The target was a lipid/polyisoprenoid-binding YceI-like domain-containing protein from Alphaproteobacteria; the chain shown may be one domain of it. Proteins of this family typically form a barrel that holds a greasy lipid chain. The binder was a nanobody of 116 residues, and both chains were numbered sequentially from their first residue. Structures and outcomes alike were calculated, not measured at the bench.

Target sequence: MLRITTFALALGLSTTLALAAATDPAPTGTYKTDPSHSSLSWSFDHSGLSHYTARFTKVDARLDWKPEQPETSTLSVAIDPLSVRTDYPWPEKVDFDAEIGTGETFLAAKPITFVSKTIHVTGENTGTVEGLLTFRGETHPATLDVTFNGSMAKHPRMGVPKIGFSATGRIRRSEWGLDFAIPELGDIITIAVETQMVPADHSF

Starting binder sequence: EVKLVESGGGLVQPGGSLRLSCAASGSDFSLEVMGWYRQTPGKQRDLVADIGSYGSTNYGDSVKGRFTISRDNTKNTVYLQMNSLKPEDTAVYYCYGLPEVMLHYWGQGTQVTVSS

Modelled complex:
Amino acid sequence: MLRITTFALALGLSTTLALAAATDPAPTGTYKTDPSHSSLSWSFDHSGLSHYTARFTKVDARLDWKPEQPETSTLSVAIDPLSVRTDYPWPEKVDFDAEIGTGETFLAAKPITFVSKTIHVTGENTGTVEGLLTFRGETHPATLDVTFNGSMAKHPRMGVPKIGFSATGRIRRSEWGLDFAIPELGDIITIAVETQMVPADHSF
Amino acid sequence: EVKLVESGGGLVQPGGSLRLSCAASGSDFSLEVMGWYRQTPGKQRDLVADIGSYGSTNYGDSVKGRFTISRDNTKNTVYLQMNSLKPEDTAVYYCYGLPEVMLHYWGQGTQVTVSS
Repeated sequence: MLRITTFALALGLSTTLALAAATDPAPTGTYKTDPSHSSLSWSFDHSGLSHYTARFTKVDARLDWKPEQPETSTLSVAIDPLSVRTDYPWPEKVDFDAEIGTGETFLAAKPITFVSKTIHVTGENTGTVEGLLTFRGETHPATLDVTFNGSMAKHPRMGVPKIGFSATGRIRRSEWGLDFAIPELGDIITIAVETQMVPADHSF
Repeated sequence: EVKLVESGGGLVQPGGSLRLSCAASGSDFSLEVMGWYRQTPGKQRDLVADIGSYGSTNYGDSVKGRFTISRDNTKNTVYLQMNSLKPEDTAVYYCYGLPEVMLHYWGQGTQVTVSS
């Protein structure tokens, strides 16, 4: 029993050292979204009864990451409006993804972009990204509330750096001319993002 | 499946009034939202007004105070009372309907012309 305890302690130490190496911070550099570990969803109040929720499946972000001076980092995001996915349960009745993506009164097939202007650190692992959001051909200010979840200088399986973020945002869709059915369909769109990012030159 | 039929368009002098109607018919369901967009040639459609099934109203800035939207849920009909009409109100007016969640149904459009 006593000699087994000494062996278990040695294993515990080796495990701790491996975890510490795996959590070394990702370096300064340019990063892009890993599409297999990235999601963006959006929701709005529907009739006071639920929050209608859908997603975009093609979200390409570029981050110039400066971990020692995070507020000097820059972020740009491009979203394909035709990548909207509602999972509408009766697609044989209507192609609702296409209605939202292409409809003149919806996204109008116009590019969706966000470009950072000001990044503020608000806590140990939290910050805000203020920037300009463009959709429907209209550009207005928007803010993301971001949590830094951690990074790895060398991911155990991929062998490259990885960075993890969670983000939320809120916009008033009427500011971009998406103004029908208010208030029956809520004016506030809530945005939720989960992402892992890899070096911009990584090949998938 | 849902059919929207507009009526009441026409030619009117500046300062005049028109009343548009749009009746919905078709499959056995009610429309959650009914309303109006308008379009001039070469421009995208602009929201004029819409109204929810419980009476919530929503107006475009350029028509607020001059136009009044109402609906009769028992007839699936929406009305647009247009007062103090201006030349810039000249457009094709499209009725639209939004059933329970998702699909915009469109009428054929009715021409409104405001000129002396």

The site on the target combined exposed nonpolar and aromatic groups with scattered acids. Phe44, His46 and Tyr52 came from strands, Phe96, Glu99 and Ile100 from helices, and the rest from loops, chiefly Val94, Glu104 to Phe106 and the stretch from Asp179 to Leu185.

In the starting model, the binder's CDR2 held the 179–185 loop through side-chain hydrogen bonds to the target's backbone: Asp50 to Ala181 and Asn58 to Asp179. CDR3 covered the nonpolar part with Leu98, Val101, Met102, Leu103 and His104. From the framework, Tyr37 and Trp106 lay against Thr105, and Leu47 against Asp179 and Phe180. Glu32 in CDR1 sat near Glu184, a pairing of like charges.

## Step 1: L103P + H104M

Both mutations fell in CDR3. Leu103 rested against the target's Val94 and Glu99, and His104 against Phe106 and Phe180. Following L103P + H104M, this binder was predicted to bind the target more tightly than the starting design, and it became the parent. Pro103 kept both of its predecessor's contacts. Met104 kept Phe180 but let go of Phe106, while the binder's Tyr37 gained Phe180 and Met102 lost Tyr52. Methionine is less polar than histidine, which may suit Phe180 better, though the two changes were not separated.

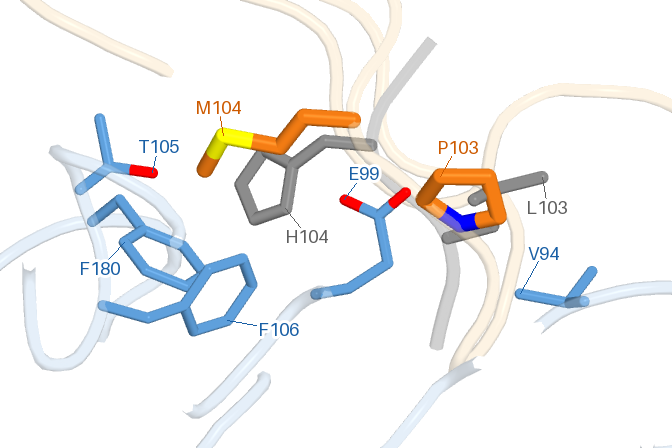
L103P and H104M, with the old side chains in gray, the new ones in orange and the target's Val94, Glu99, Thr105, Phe106 and Phe180 in blue. Only one of the repeated predictions is pictured each time, with dashes for its possible hydrogen bonds; the text follows the consensus of the predictions, so the two can differ.

## Step 2: E32K + N58S

Glu32 in CDR1 hydrogen-bonded to the target's Ser47 but sat near the like-charged Glu184. Asn58 in CDR2 hydrogen-bonded to the backbone of Asp179 and lay against Ile182. Once E32K + N58S was introduced, the binder became a far weaker one by prediction, and the parent was kept. The model did not settle on a reliable placement, so no new contacts could be read. On charge alone, Lys32 should have suited Glu184; the likelier cost was the loss of Asn58's hydrogen bond, but the pair was never split.

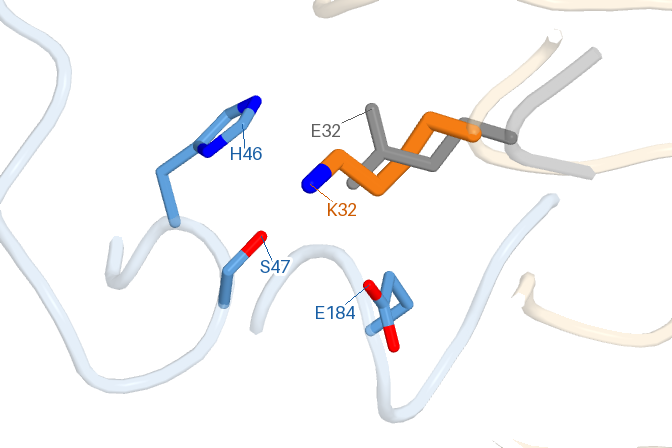
E32K beside the target's His46, Ser47 and Glu184.

## Step 3: D50W

Asp50 in CDR2 made a side-chain hydrogen bond to the backbone of the target's Ala181. Binding-wise, the D50W variant was predicted to be severely impaired, and the parent stayed in place. Trp50 had no dependable position in the model. The probable reason is that a large, mostly nonpolar ring could not stand in for a small, charged hydrogen-bonding group.

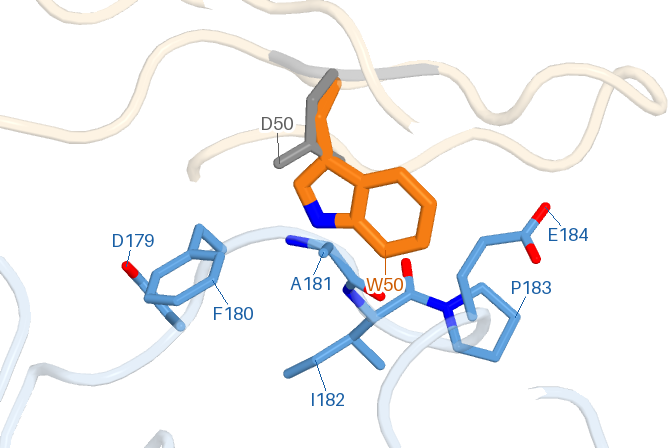
D50W laid onto the earlier design's pose, with the target's Asp179 to Glu184.

## Step 4: G52D + E100T

Gly52 in CDR2 only grazed the target's Glu184, and Glu100 in CDR3 only grazed His46. Judged against the parent, the G52D + E100T variant's predicted hold on the target was far looser, so neither mutation was retained. Again the modelled interface was too uncertain to yield contacts. One possible reason is that Asp52 added a side chain where there had been none, and a negative one close to Glu184. The share owed to Thr100 is unknown.

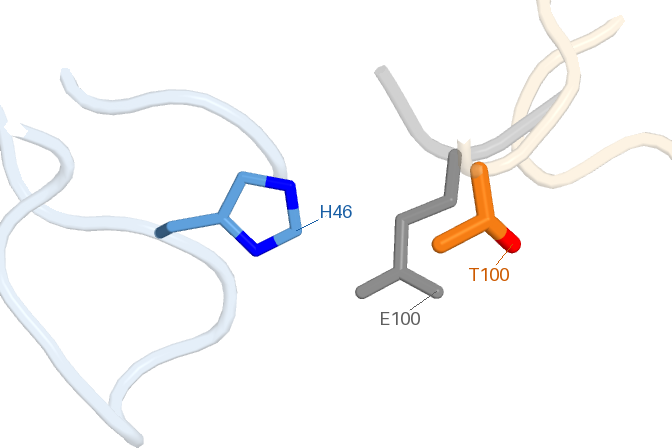
E100T laid onto the earlier design's pose, with the target's His46.

## Step 5: D50E

This mutation returned to Asp50 and its hydrogen bond to the backbone of the target's Ala181, now keeping the negative charge but lengthening the side chain. With D50E tried, binding to the target dropped sharply, per model, and the parent was unchanged. No trustworthy contacts emerged for Glu50. Since charge was preserved, the extra length was probably the problem, which suggests that this position has little room for anything larger than aspartate.

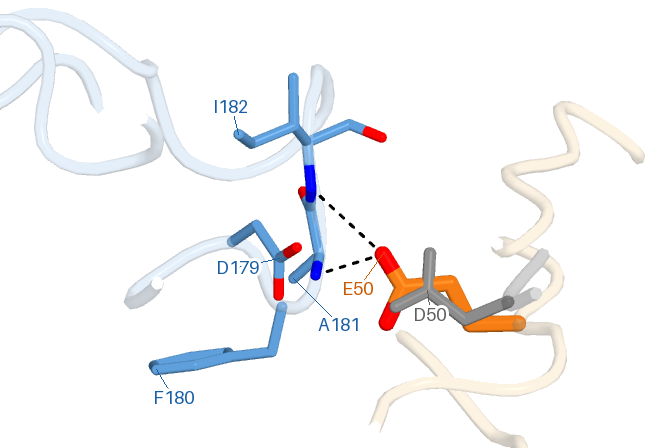
D50E beside the target's Asp179, Phe180, Ala181 and Ile182.

## Step 6: D50S + M104E

Asp50 held the backbone of the target's Ala181, as before, and Met104 in CDR3 lay against Phe180. Relative to the parent, D50S + M104E probably bound much worse, according to the prediction, and it was set aside. The model offered no firm position for either new residue. Glu104 put a charge where a nonpolar side chain had faced an aromatic ring, a plausible penalty, but Ser50 also removed aspartate's charge, and the two effects cannot be told apart.

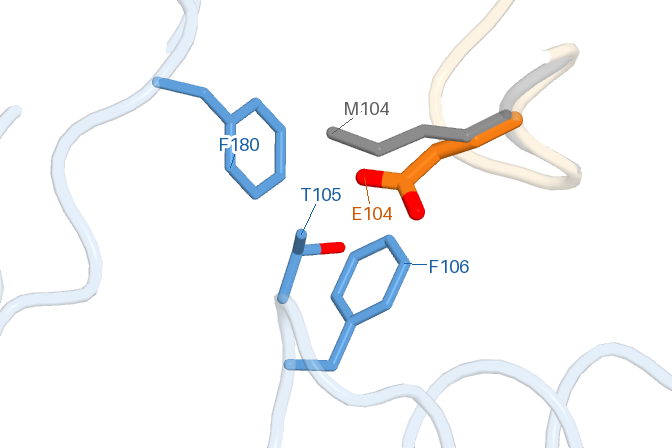
M104E laid onto the earlier design's pose, with the target's Thr105, Phe106 and Phe180.

## Step 7: N58W

Asn58 in CDR2 hydrogen-bonded to the backbone of the target's Asp179 and lay against Ile182. Following N58W, this binder was predicted to bind the target far less tightly, and the parent was retained. Trp58 made only slight contact with Asp179 and Ile182. Elsewhere, the binder's Glu32 moved against Glu184, and Tyr37 lost Phe180. The likely cause was the missing hydrogen bond, which tryptophan's bulk did not repay. This mutation was made alone, so the drop belongs to position 58.

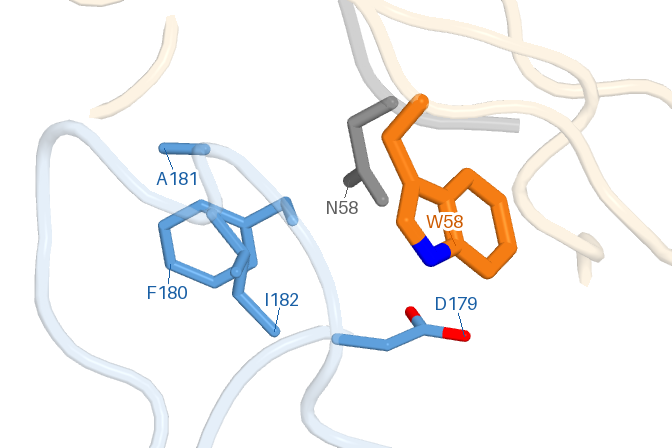
N58W beside the target's Asp179, Phe180, Ala181 and Ile182.

## Step 8: V101A + M104S

Both residues were in CDR3: Val101 lightly touched the target's Tyr88, and Met104 lay against Phe180. Once V101A + M104S was introduced, the binder became a much weaker one in the model, and the parent stood. Ala101 formed a backbone hydrogen bond to Tyr88, and Ser104 hydrogen-bonded to Glu99. However, the binder's Val33 lost Glu184 and Tyr37 lost Phe180. The new hydrogen bonds apparently did not make up for the nonpolar surface given up by two smaller side chains.

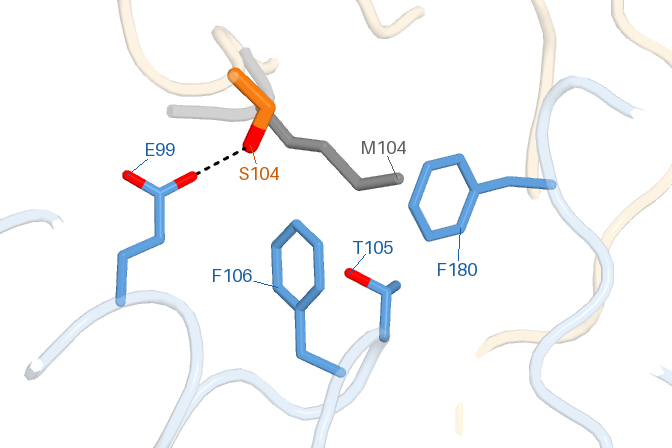
M104S beside the target's Glu99, Thr105, Phe106 and Phe180.

## Step 9: D50V + V101I

Asp50 hydrogen-bonded to the backbone of the target's Ala181, and Val101 lightly touched Tyr88. Binding-wise, the D50V + V101I variant was predicted to be badly impaired, and it was not carried forward. Neither new residue could be placed with confidence. Val50 is nonpolar and cannot make aspartate's side-chain hydrogen bond, which probably accounts for much of the loss. Whether the slightly larger Ile101 helped or hurt was left open.

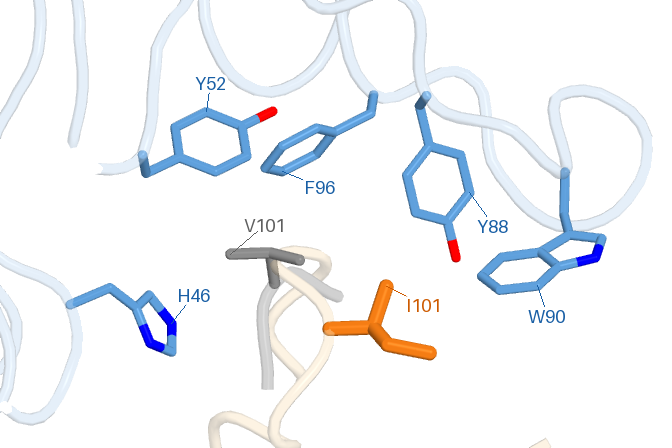
V101I beside the target's His46, Tyr52, Tyr88, Trp90 and Phe96.

## Step 10: Y96R + E100D

Tyr96 in CDR3 lightly touched the target's Phe180 and Ala181, and Glu100 lightly touched His46. Judged against the parent, the Y96R + E100D variant's predicted hold on the target was far looser, and the parent remained. Arg96 hydrogen-bonded to Thr105 and lay against it, the binder's Arg45 gained a salt bridge with Glu104, and Asp100 still brushed His46. In exchange, Tyr37 and Leu47 lost Phe180, and Val33 lost Glu184. The new polar contacts seemingly did not compensate for the weakened nonpolar cover over Phe180.

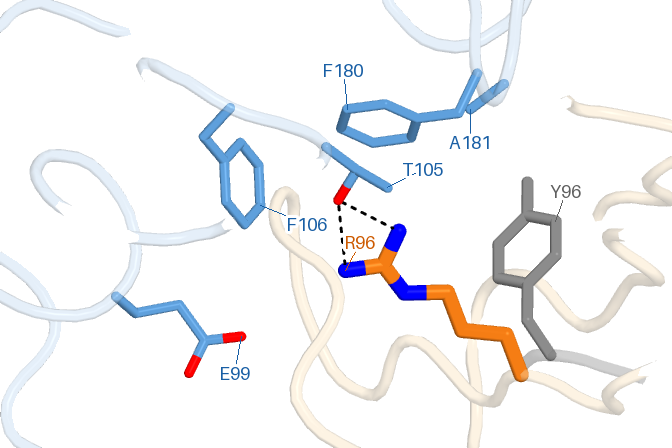
Y96R beside the target's Glu99, Thr105, Phe106, Phe180 and Ala181.

## Step 11: S53Q

Ser53 in CDR2 only skimmed the target's Glu184. With S53Q tried, binding to the target rose, per model, and this variant became the new parent. Gln53 itself had no lasting contact with the target. The changes lay elsewhere: the binder's Glu32 hydrogen-bonded to His46 and lay against Glu184, no longer flagged as a clash of like charges, and Val101 reached His46. Any benefit was therefore probably indirect, and the contacts do not show how Gln53 produced it.

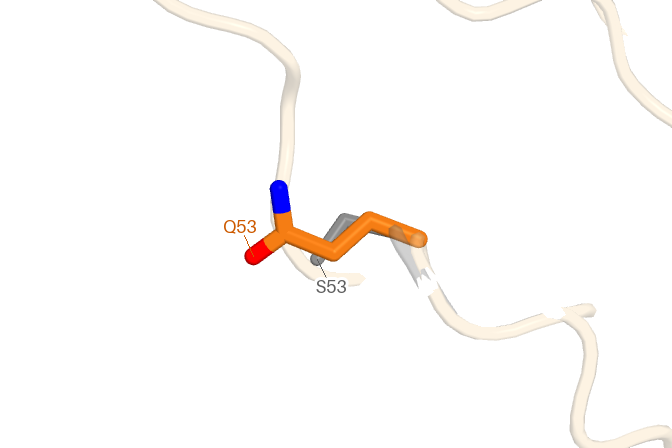
S53Q, with no target residue close enough to be drawn.

## Step 12: D50L + G52K

Asp50 hydrogen-bonded to the backbone of the target's Ala181, and Gly52 grazed Glu184. Relative to the parent, D50L + G52K probably bound much worse, according to the prediction, and it was dropped. No reliable contacts could be assigned to either new residue. Lys52 had the right charge for Glu184, yet that did not rescue the variant. Leu50, being nonpolar, could not make aspartate's hydrogen bond, which is the likelier source of the loss.

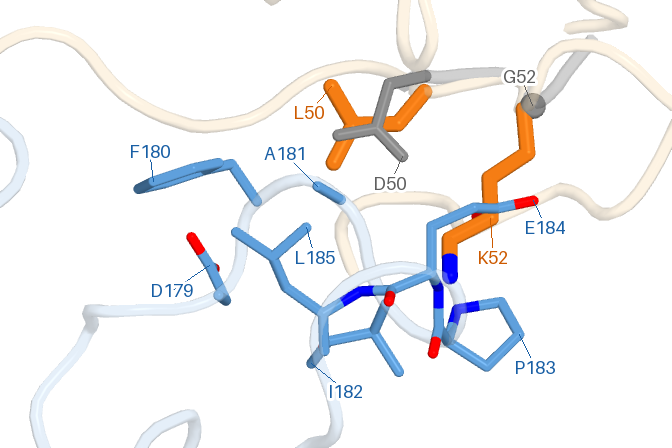
D50L and G52K laid onto the earlier design's pose, with the target's Asp179 to Leu185.

## Step 13: P99Q + E100D

Pro99 in CDR3 had no steady contact with the target, and its neighbor Glu100 lightly touched Leu185. Following P99Q + E100D, this binder was predicted to bind the target more tightly, and it replaced the parent. Gln99 lightly touched Val94 and Phe96. Asp100 made a backbone hydrogen bond to His46 and lay against Phe96. Leu98 gained Ala181, Val101 gained Phe44, and Met102 gained Ile100, while Glu32 lost His46 and Glu184, and Tyr37 lost Phe180. The shorter Asp100 may have let CDR3 sit closer, but credit belongs to the pair.

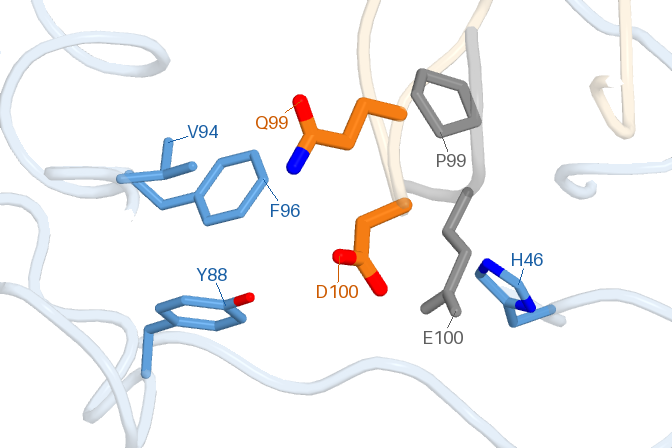
P99Q and E100D beside the target's His46, Tyr88, Val94 and Phe96.

## Step 14: G52F

Gly52 in CDR2 grazed the target's Glu184. Once G52F was introduced, the binder became a weaker one by prediction, and the parent was kept. Phe52 did lie against Glu184, and Ser56 shifted onto that residue from Pro183. Meanwhile Val33 lost Glu184, and Leu98 lost Ala181. A likely reason is that a bulky nonpolar ring gained little from a charged partner while disturbing its neighbors.

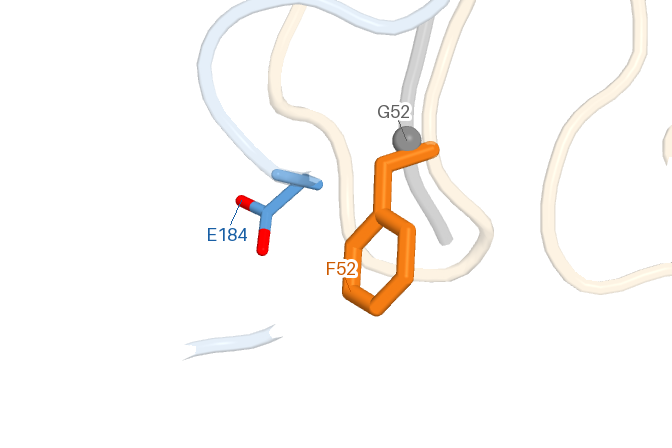
G52F beside the target's Glu184.

## Step 15: Q99L + V101S

Gln99 in CDR3 lightly touched the target's Val94 and Phe96, while Val101 lay against Phe44, Tyr52 and Phe96. Binding-wise, the Q99L + V101S variant was predicted to be impaired, and the parent was not replaced. Leu99 found no lasting partner. Ser101 hydrogen-bonded to His46 and lay against it, but Asp100 lost its backbone hydrogen bond to that residue, and Leu98 lost Ala181 and Leu185. Polar Ser101 was probably a poor match for the aromatic surroundings that Val101 had filled.

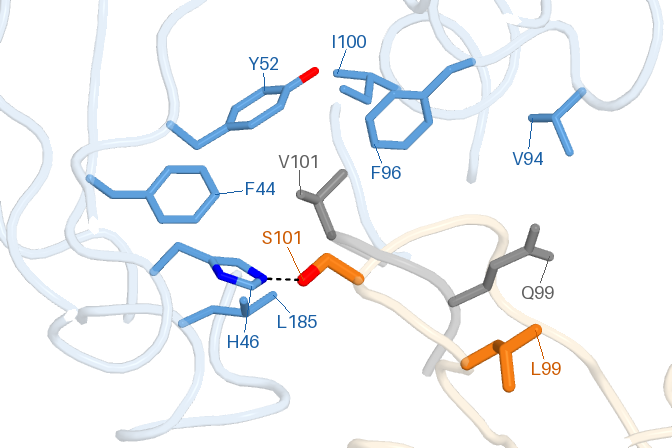
Q99L and V101S beside the target's Phe44, His46, Tyr52, Val94, Phe96, Ile100 and Leu185.

## The best design

The variant from step 13 remained the best. It carried S53Q, P99Q, E100D, L103P and H104M, and its predicted binding was far better than that of the starting design.

Final binder sequence: EVKLVESGGGLVQPGGSLRLSCAASGSDFSLEVMGWYRQTPGKQRDLVADIGQYGSTNYGDSVKGRFTISRDNTKNTVYLQMNSLKPEDTAVYYCYGLQDVMPMYWGQGTQVTVSS

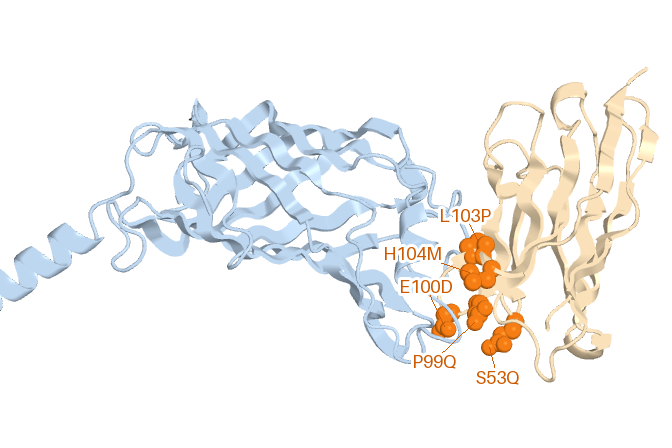
The whole final complex, with the target in pale blue, the binder in pale orange and the side chains that differ from the start as orange spheres.

## What this target wants from a binder

The predictions favor a small hydrogen-bonding anchor at position 50. Aspartate held the backbone of the target's Ala181, and every replacement tried was predicted to be much worse; tryptophan and glutamate failed on their own. Asparagine at 58 played a similar part at Asp179. Tryptophan alone cost a great deal there, while serine was tested only alongside E32K.

CDR3 should offer nonpolar side chains to the target's aromatic and aliphatic patch. In the final model, Leu98 met Phe180, Ala181 and Leu185, Val101 met Phe44, Tyr52 and Phe96, and Met102 spanned Phe96 to Phe180. Valine at 101 and methionine at 104 outlasted every alternative, though always in paired tests. Proline at 103 and aspartate at 100 also arrived in favorable pairs, so their separate worth is unproven; E100D also appeared in a losing pair with Y96R.

Position 52 is best left as glycine: phenylalanine alone was worse, and aspartate and lysine lost in combinations. Glutamine at 53 helped without touching the target, a reminder that contacts do not explain everything. What to avoid, then, is bulk at 50, 52 or 58, and trading nonpolar cover for isolated polar contacts.